Interviewer: A tryptophan stands out in this site, next to a tyrosine on one of the target's helices. The target is a DUF2521 domain-containing protein from Bacillaceae, possibly just one domain of it, and the design is a 71-residue minibinder.

Target: MDIETNIDTSFLTRRRERQIKFERSVLRELSLAILKKSVQNYFAGLLTNSGLLFDQVIEEGCYDVALEVYLLGSSYSRLGYYGKPIEEVKASSLEERRNFSKALQDFIAYWGAKLDEQNEERLESQCDAFVDHWFMEGFVKGKMKYKMRLH

Starting binder: MQSKEARLAAWAALIKVKLRYVKALEEDDENADEYYEAYLFARDLYQKFVSGEITEEEFEEARERKPEYFQ

How do they meet?

Designer: Mainly through the binder's first helix, which runs from that pair, the target's Tyr110 and Trp111, past its Phe107 and acidic Asp64 to its Leu32. The binder's second helix reaches the target's Ile20 and Arg24. All structures and outcomes here are computed, so any verdict on binding is a prediction, never a measurement.

Interviewer: What does Ala9→Glu do, in the binder's first helix?

Designer: It brings a large predicted gain and becomes the running best. Alanine made no steady contact, whereas glutamate hydrogen-bonds to the target's Tyr110 and packs against both that ring and Trp111. The extra reach probably helps, outweighing some lost packing between binder Tyr21 and target Arg24.

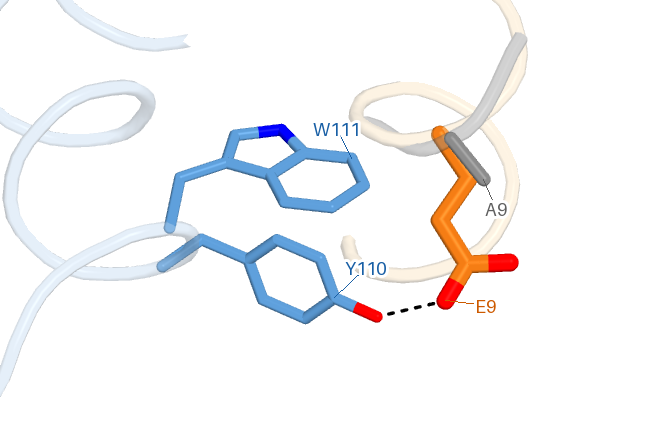
Ala9→Glu beside target Tyr110 and Trp111, with the old side chain gray, the new one orange and target residues blue. Here and below, any dashes link polar atoms that lie close in one sampled model; a bond that most other predictions lack is treated as absent in the text.

Interviewer: And Glu26→Arg, toward the far end of that helix?

Designer: That is predicted to be damaging, so glutamate stays. It rests against the target's Ser31 and hydrogen-bonds to the backbone of Leu32. Arginine instead bonds to the backbone of the target's Arg28 and Leu30, lying along Arg28 to Leu30. Those contacts apparently cannot replace the old ones.

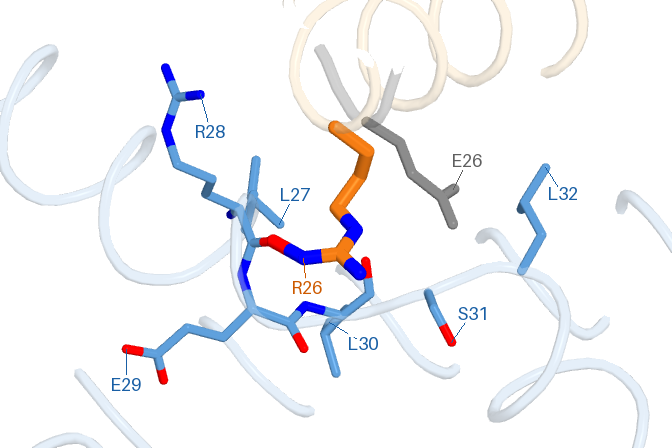
Glu26→Arg with the target stretch from Leu27 to Leu32.

Interviewer: What about Leu19→Phe, also in the first helix?

Designer: It is predicted to be tolerated, with no advantage, and leucine is kept. The ring retains leucine's contacts with the target's Glu60 and Tyr63 and adds Leu32, Asp64 and Leu67, while binder Leu40 meets target Ile20. Touching more of the target does not automatically improve a design.

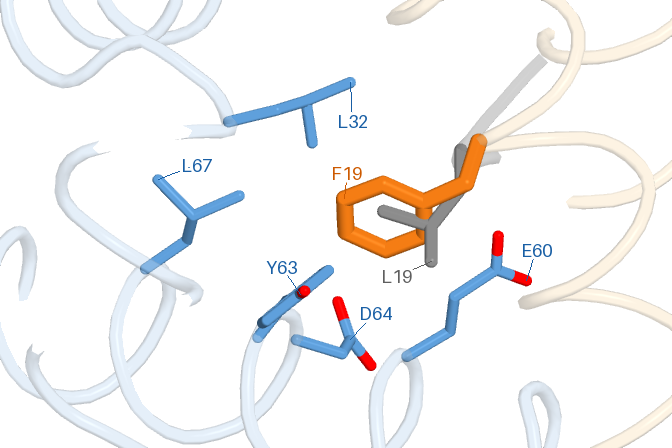
Leu19→Phe among target Leu32, Glu60, Tyr63, Asp64 and Leu67.

Interviewer: How does the mutant Leu25→Asn + Glu26→Leu + Asp28→Glu + Lys48→Phe fare?

Designer: It gives a predicted loss, and none of it is kept. Binder Leu25 lay against the target's Arg24 and Leu27, which the polar asparagine only grazes. Leucine at 26 trades the target's Ser31 and Leu32 for Arg28. Loop position 28 loses a faint contact with that arginine, and 48, in the second helix, has no steady partner either way. The changes at 25 and 26 are plausible causes, but neither is isolated.

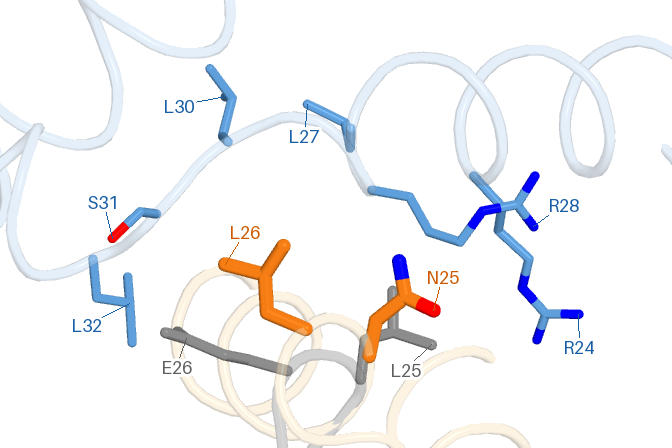
Glu26→Leu and Leu25→Asn near target Arg24, Leu27, Arg28, Leu30, Ser31 and Leu32.

Interviewer: What happens with Ala12→Phe, in the first helix?

Designer: A predicted loss, so alanine remains. It already sits against the target's Phe107 and Trp111, and phenylalanine keeps both while adding Val57. The contacts alone do not account for the loss.

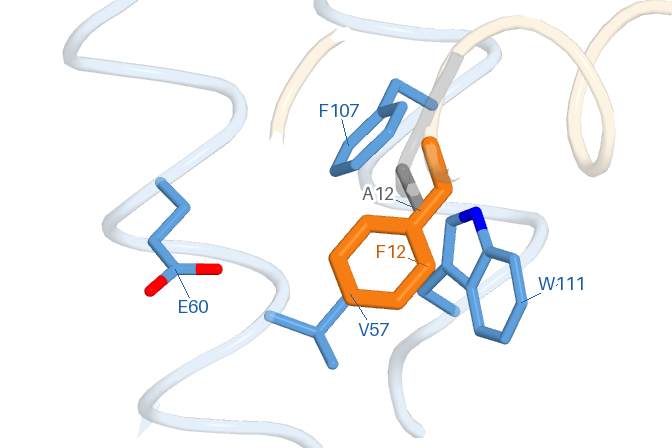
Ala12→Phe with target Val57, Glu60, Phe107 and Trp111.

Interviewer: And Ser51→His, in the second helix?

Designer: The prediction is essentially unchanged, and serine stays. Neither side chain touches the target consistently, which probably explains the indifference.

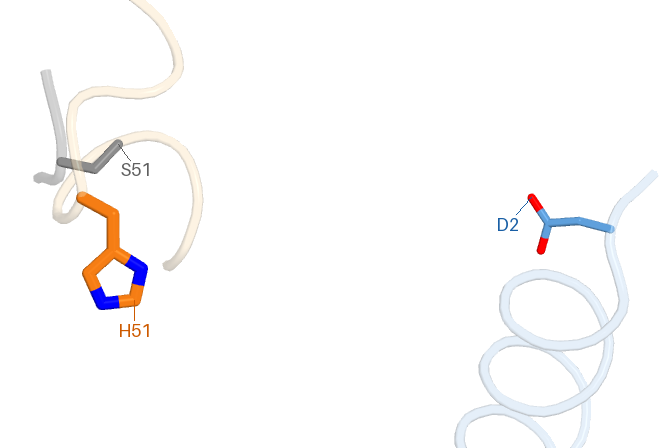
Ser51→His with target Asp2.

Interviewer: How about Tyr36→Arg, on the same helix?

Designer: This substitution is predicted to be tolerated but is not adopted. Tyrosine leans on the target's Ile20, which arginine hardly reaches, while binder Leu25 picks up target Arg28. The ring's contact seems dispensable, or else is compensated.

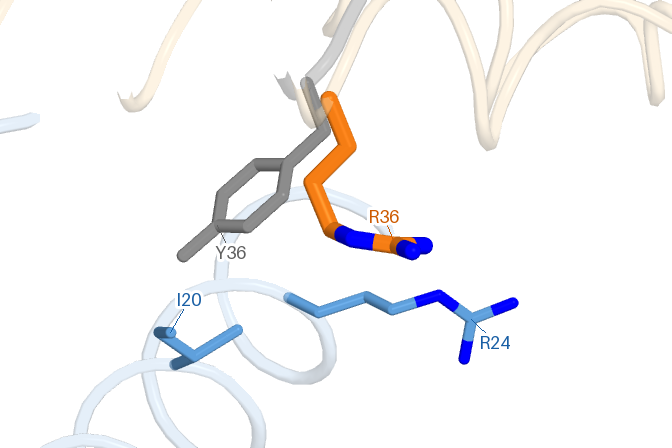
Tyr36→Arg near target Ile20 and Arg24.

Interviewer: Back in the first helix, what does Lys18→Glu do?

Designer: It produces a large predicted loss, and lysine is retained. Lysine packs against the target's Asp64 and forms salt bridges with it and Glu68. Glutamate puts a negative charge beside those same acids, so attraction presumably turns into repulsion. Binder Lys4 also ceases to sit close to the like-charged target Lys102, but any relief is evidently insufficient.

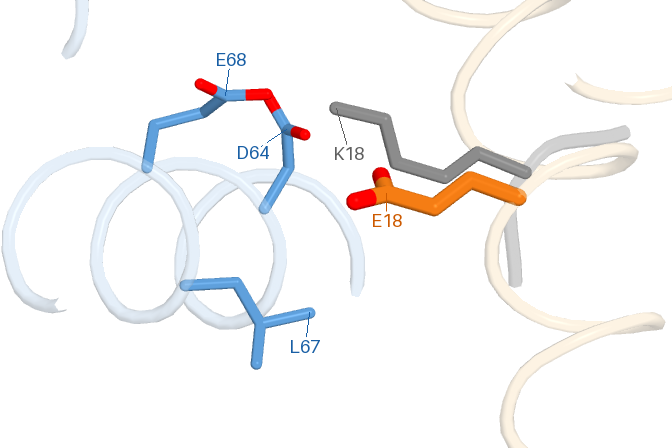
Lys18→Glu facing target Asp64, Leu67 and Glu68.

Interviewer: And Glu26→Trp?

Designer: Tryptophan is predicted to be advantageous and joins Glu9 in the running best. Glutamate's bond to the backbone of target Leu32 gives way to bonds with the backbone of Leu27 and Leu30, and the broad ring covers the target's Leu30, Ser31, Leu32 and Leu35. Nearby, binder Val22 gains target Leu67 and binder Leu25 gains target Arg28, while binder Lys23 leaves target Leu32. Unlike arginine or leucine at 26, tryptophan stays on Ser31 and Leu32, and covering this leucine-rich patch is the likely benefit.

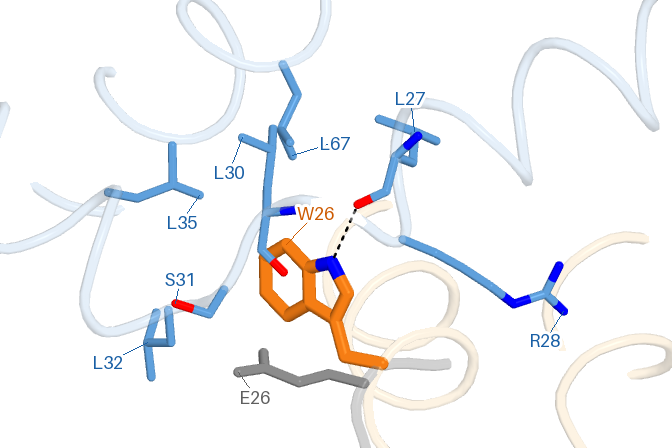
Glu26→Trp with target Leu27, Arg28, Leu30, Ser31, Leu32, Leu35 and Leu67.

Interviewer: What does Ala12→Phe do on this new background?

Designer: This time it is predicted to be tolerated, though it earns no place in the running best. Again it adds the target's Val57 to alanine's Phe107 and Trp111. The same contacts accompanied a loss before, so the cost may depend on the rest of the binder. In neither setting does the ring help.

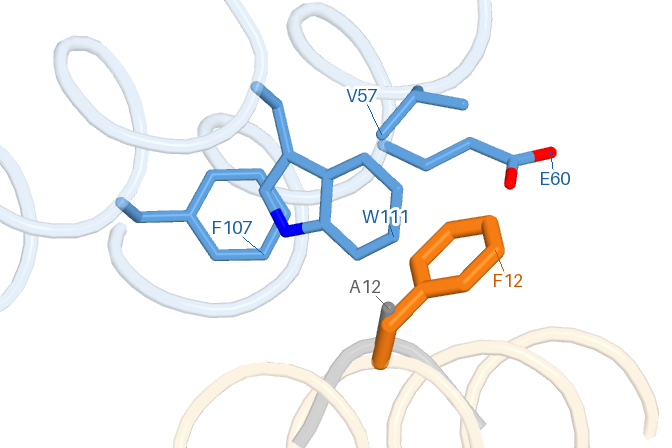
Ala12→Phe beside target Val57, Glu60, Phe107 and Trp111.

Interviewer: What about its neighbour, Trp11→Arg?

Designer: No real change is predicted, so tryptophan stays. It hydrogen-bonds to the target's Asp64 and packs against Val65, Ala103 and Phe107. Arginine keeps Phe107 and makes a salt bridge with Asp64, but gives up Val65 and Ala103. Charge pairing seems roughly to repay the lost hydrophobic contact.

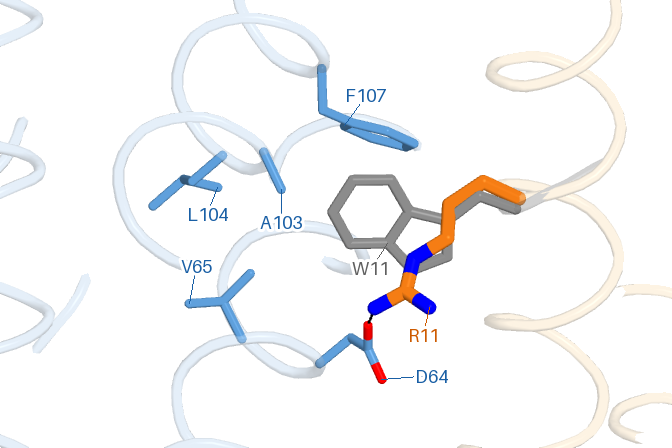
Trp11→Arg with target Asp64, Val65, Ala103, Leu104 and Phe107.

Interviewer: And the mutant Glu5→Pro + Trp11→Arg + Ala12→Pro + Phe70→Trp?

Designer: Together they yield a predicted gain, and all are carried into the running best. In the first helix, Pro5 only brushes the target's Tyr110, where glutamate packed. Arg11 makes the same trade as before, and Pro12 adds target Val57 to Phe107 and Trp111. Position 70, in a loop, has no steady contact before or after. Binder Leu8 gains a backbone hydrogen bond to target Trp111, while binder Leu25 loses target Arg28.

Proline usually strains a helix, but here it might reshape this stretch to fit the aromatic patch. That is conjecture: Arg11 alone was neutral, and no single substitution can take the credit.

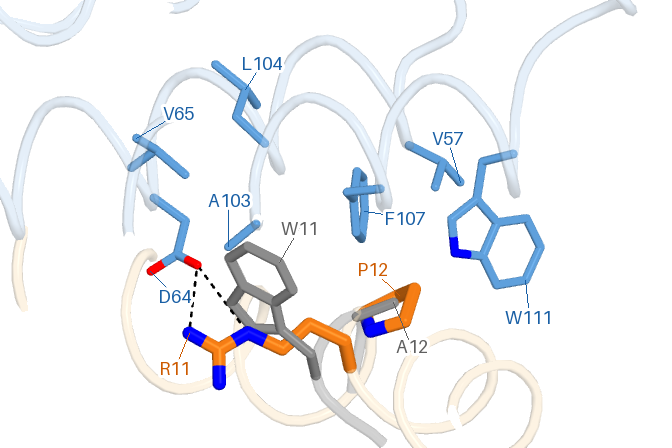
Trp11→Arg and Ala12→Pro among target Val57, Asp64, Val65, Ala103, Leu104, Phe107 and Trp111.

Interviewer: How does Lys16→Glu fare, further along that helix?

Designer: It is predicted to be tolerated, and lysine is kept. Lysine only skims the target's Glu60, and glutamate brings a like charge near it. This reversal may cost so little because, unlike the one at 18, it breaks no salt bridge.

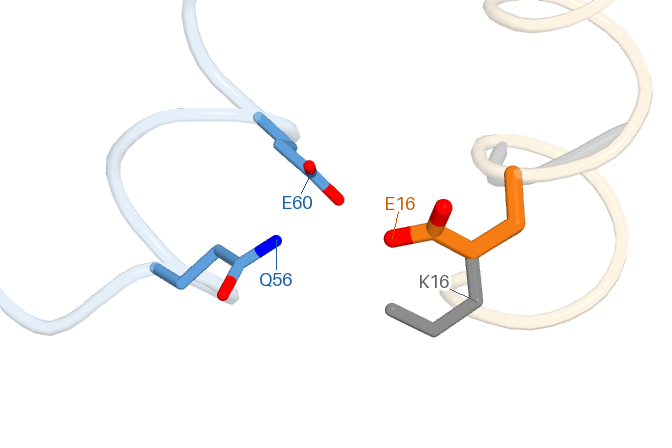
Lys16→Glu near target Gln56 and Glu60.

Interviewer: What about Glu9→Arg?

Designer: The prediction holds about level, and glutamate remains. Arginine loses the hydrogen bond to the target's Tyr110 and makes only glancing contact with it and Trp111. So that bond is not essential on this background, which cautions against crediting it alone for the earlier gain.

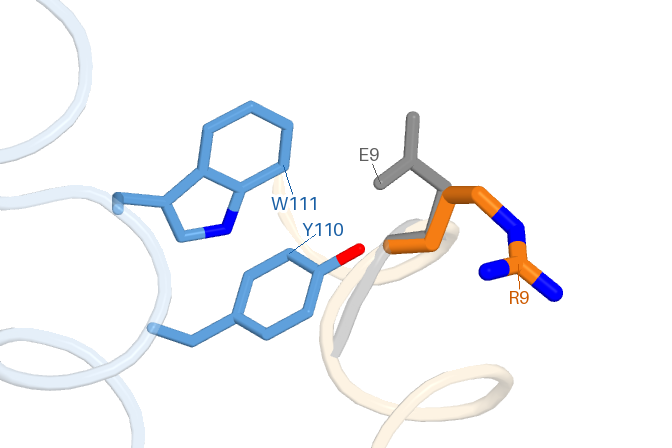
Glu9→Arg beside target Tyr110 and Trp111.

Interviewer: And Glu9→Tyr?

Designer: Tyrosine is predicted to be damaging and is dropped. It makes no steady contact where glutamate engaged the target's Tyr110 and Trp111. Binder Lys4 also loses its salt bridge and packing with target Asp106, and binder Leu8 leaves that aspartate too. Perhaps long, flexible side chains suit position 9, while alanine is too short and a rigid ring unsettles this end of the helix.

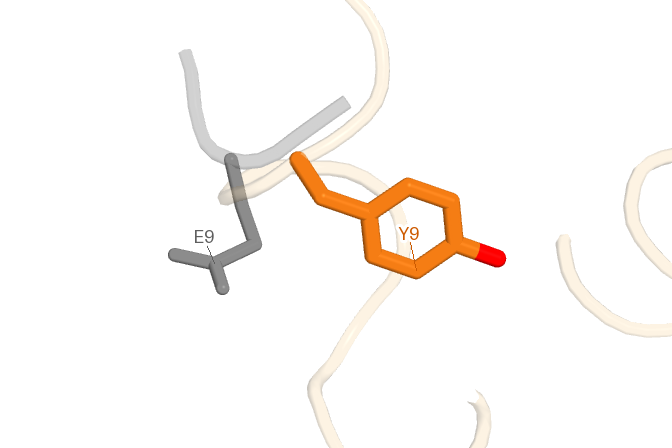
Glu9→Tyr, with the old binder laid onto the new pose and no target residue close enough to be drawn.

Interviewer: What does Ala32→Arg do, in the binder's second helix?

Designer: It brings neither a predicted gain nor a loss, so alanine stays. Alanine scarcely meets the target's Arg24, and arginine places a positive charge near it. Flexible side chains at an interface edge can often avoid each other, which may soften the repulsion.

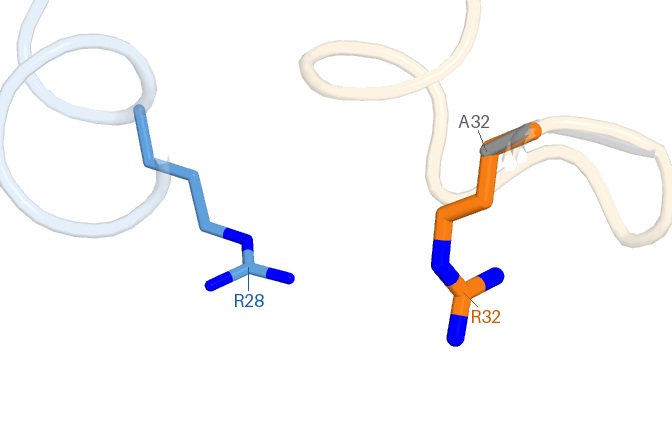
Ala32→Arg with target Arg28.

Interviewer: And Asp28→Gly, in the loop between those helices?

Designer: Glycine is predicted to be tolerated, but is not taken up. Aspartate has only a marginal contact with the target's Arg28, and glycine has no steady one, so there was probably little to lose.

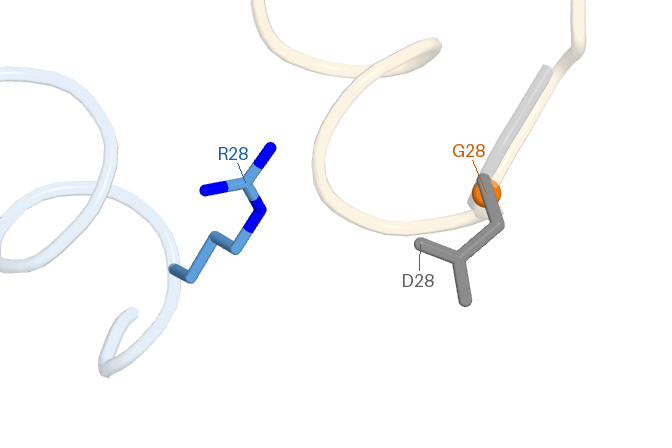
Asp28→Gly near target Arg28.

Interviewer: How about Tyr36→Phe?

Designer: It makes no appreciable predicted difference, and tyrosine stays. Both rings rest on the target's Ile20, suggesting that the hydroxyl contributes little.

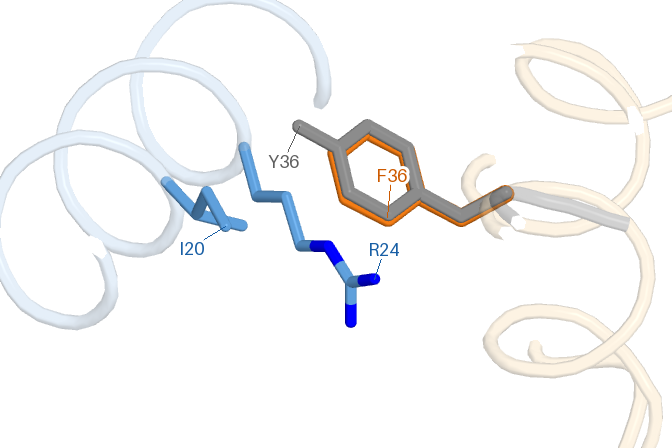
Tyr36→Phe with target Ile20 and Arg24.

Interviewer: Which design comes out best overall?

Designer: The one carrying Glu5→Pro + Ala9→Glu + Trp11→Arg + Ala12→Pro + Glu26→Trp + Phe70→Trp. It shows a large predicted gain over the start, and its modelled interface is a confident one.

Final binder: MQSKPARLEARPALIKVKLRYVKALWEDDENADEYYEAYLFARDLYQKFVSGEITEEEFEEARERKPEYWQ

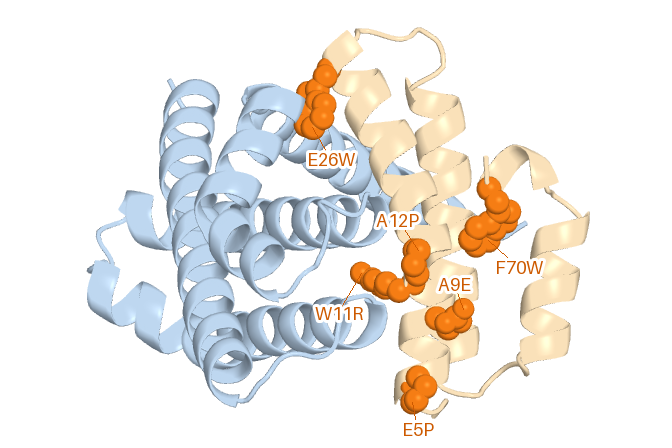
The whole final complex, with the target pale blue, the binder pale orange and the side chains that differ from the start as orange spheres.

Interviewer: So what does this target want from a binder?

Designer: The predictions favor a helix that serves three patches. At the target's aromatic Phe107, Tyr110 and Trp111, they favor a long, flexible side chain at binder position 9, glutamate or arginine. Binder Leu8 and a compact residue at 12 pack alongside, though proline there is supported only as part of a combination. At the target's acidic Asp64 and Glu68, they favor lysine at 18, with arginine or tryptophan at 11 engaging Asp64. At the target's leucine-rich stretch from Leu30 to Leu35, they favor tryptophan at 26, which offers both a broad hydrophobic face and hydrogen bonds to the target's backbone.

Binder Ile15, Leu19, Val22 and Leu25 supply packing along the helix. Binder Lys4 pairs with target Asp106, and binder Tyr21 and Asp33 with target Arg24, although those pairings are not tested directly. Binder positions 16, 28, 32, 36 and 51 look permissive.

The predictions argue most strongly against an acid at 18. They also disfavor alanine or tyrosine at 9 and arginine at 26, and they offer no reward for adding phenylalanine at 12 or 19 merely to touch more of the target.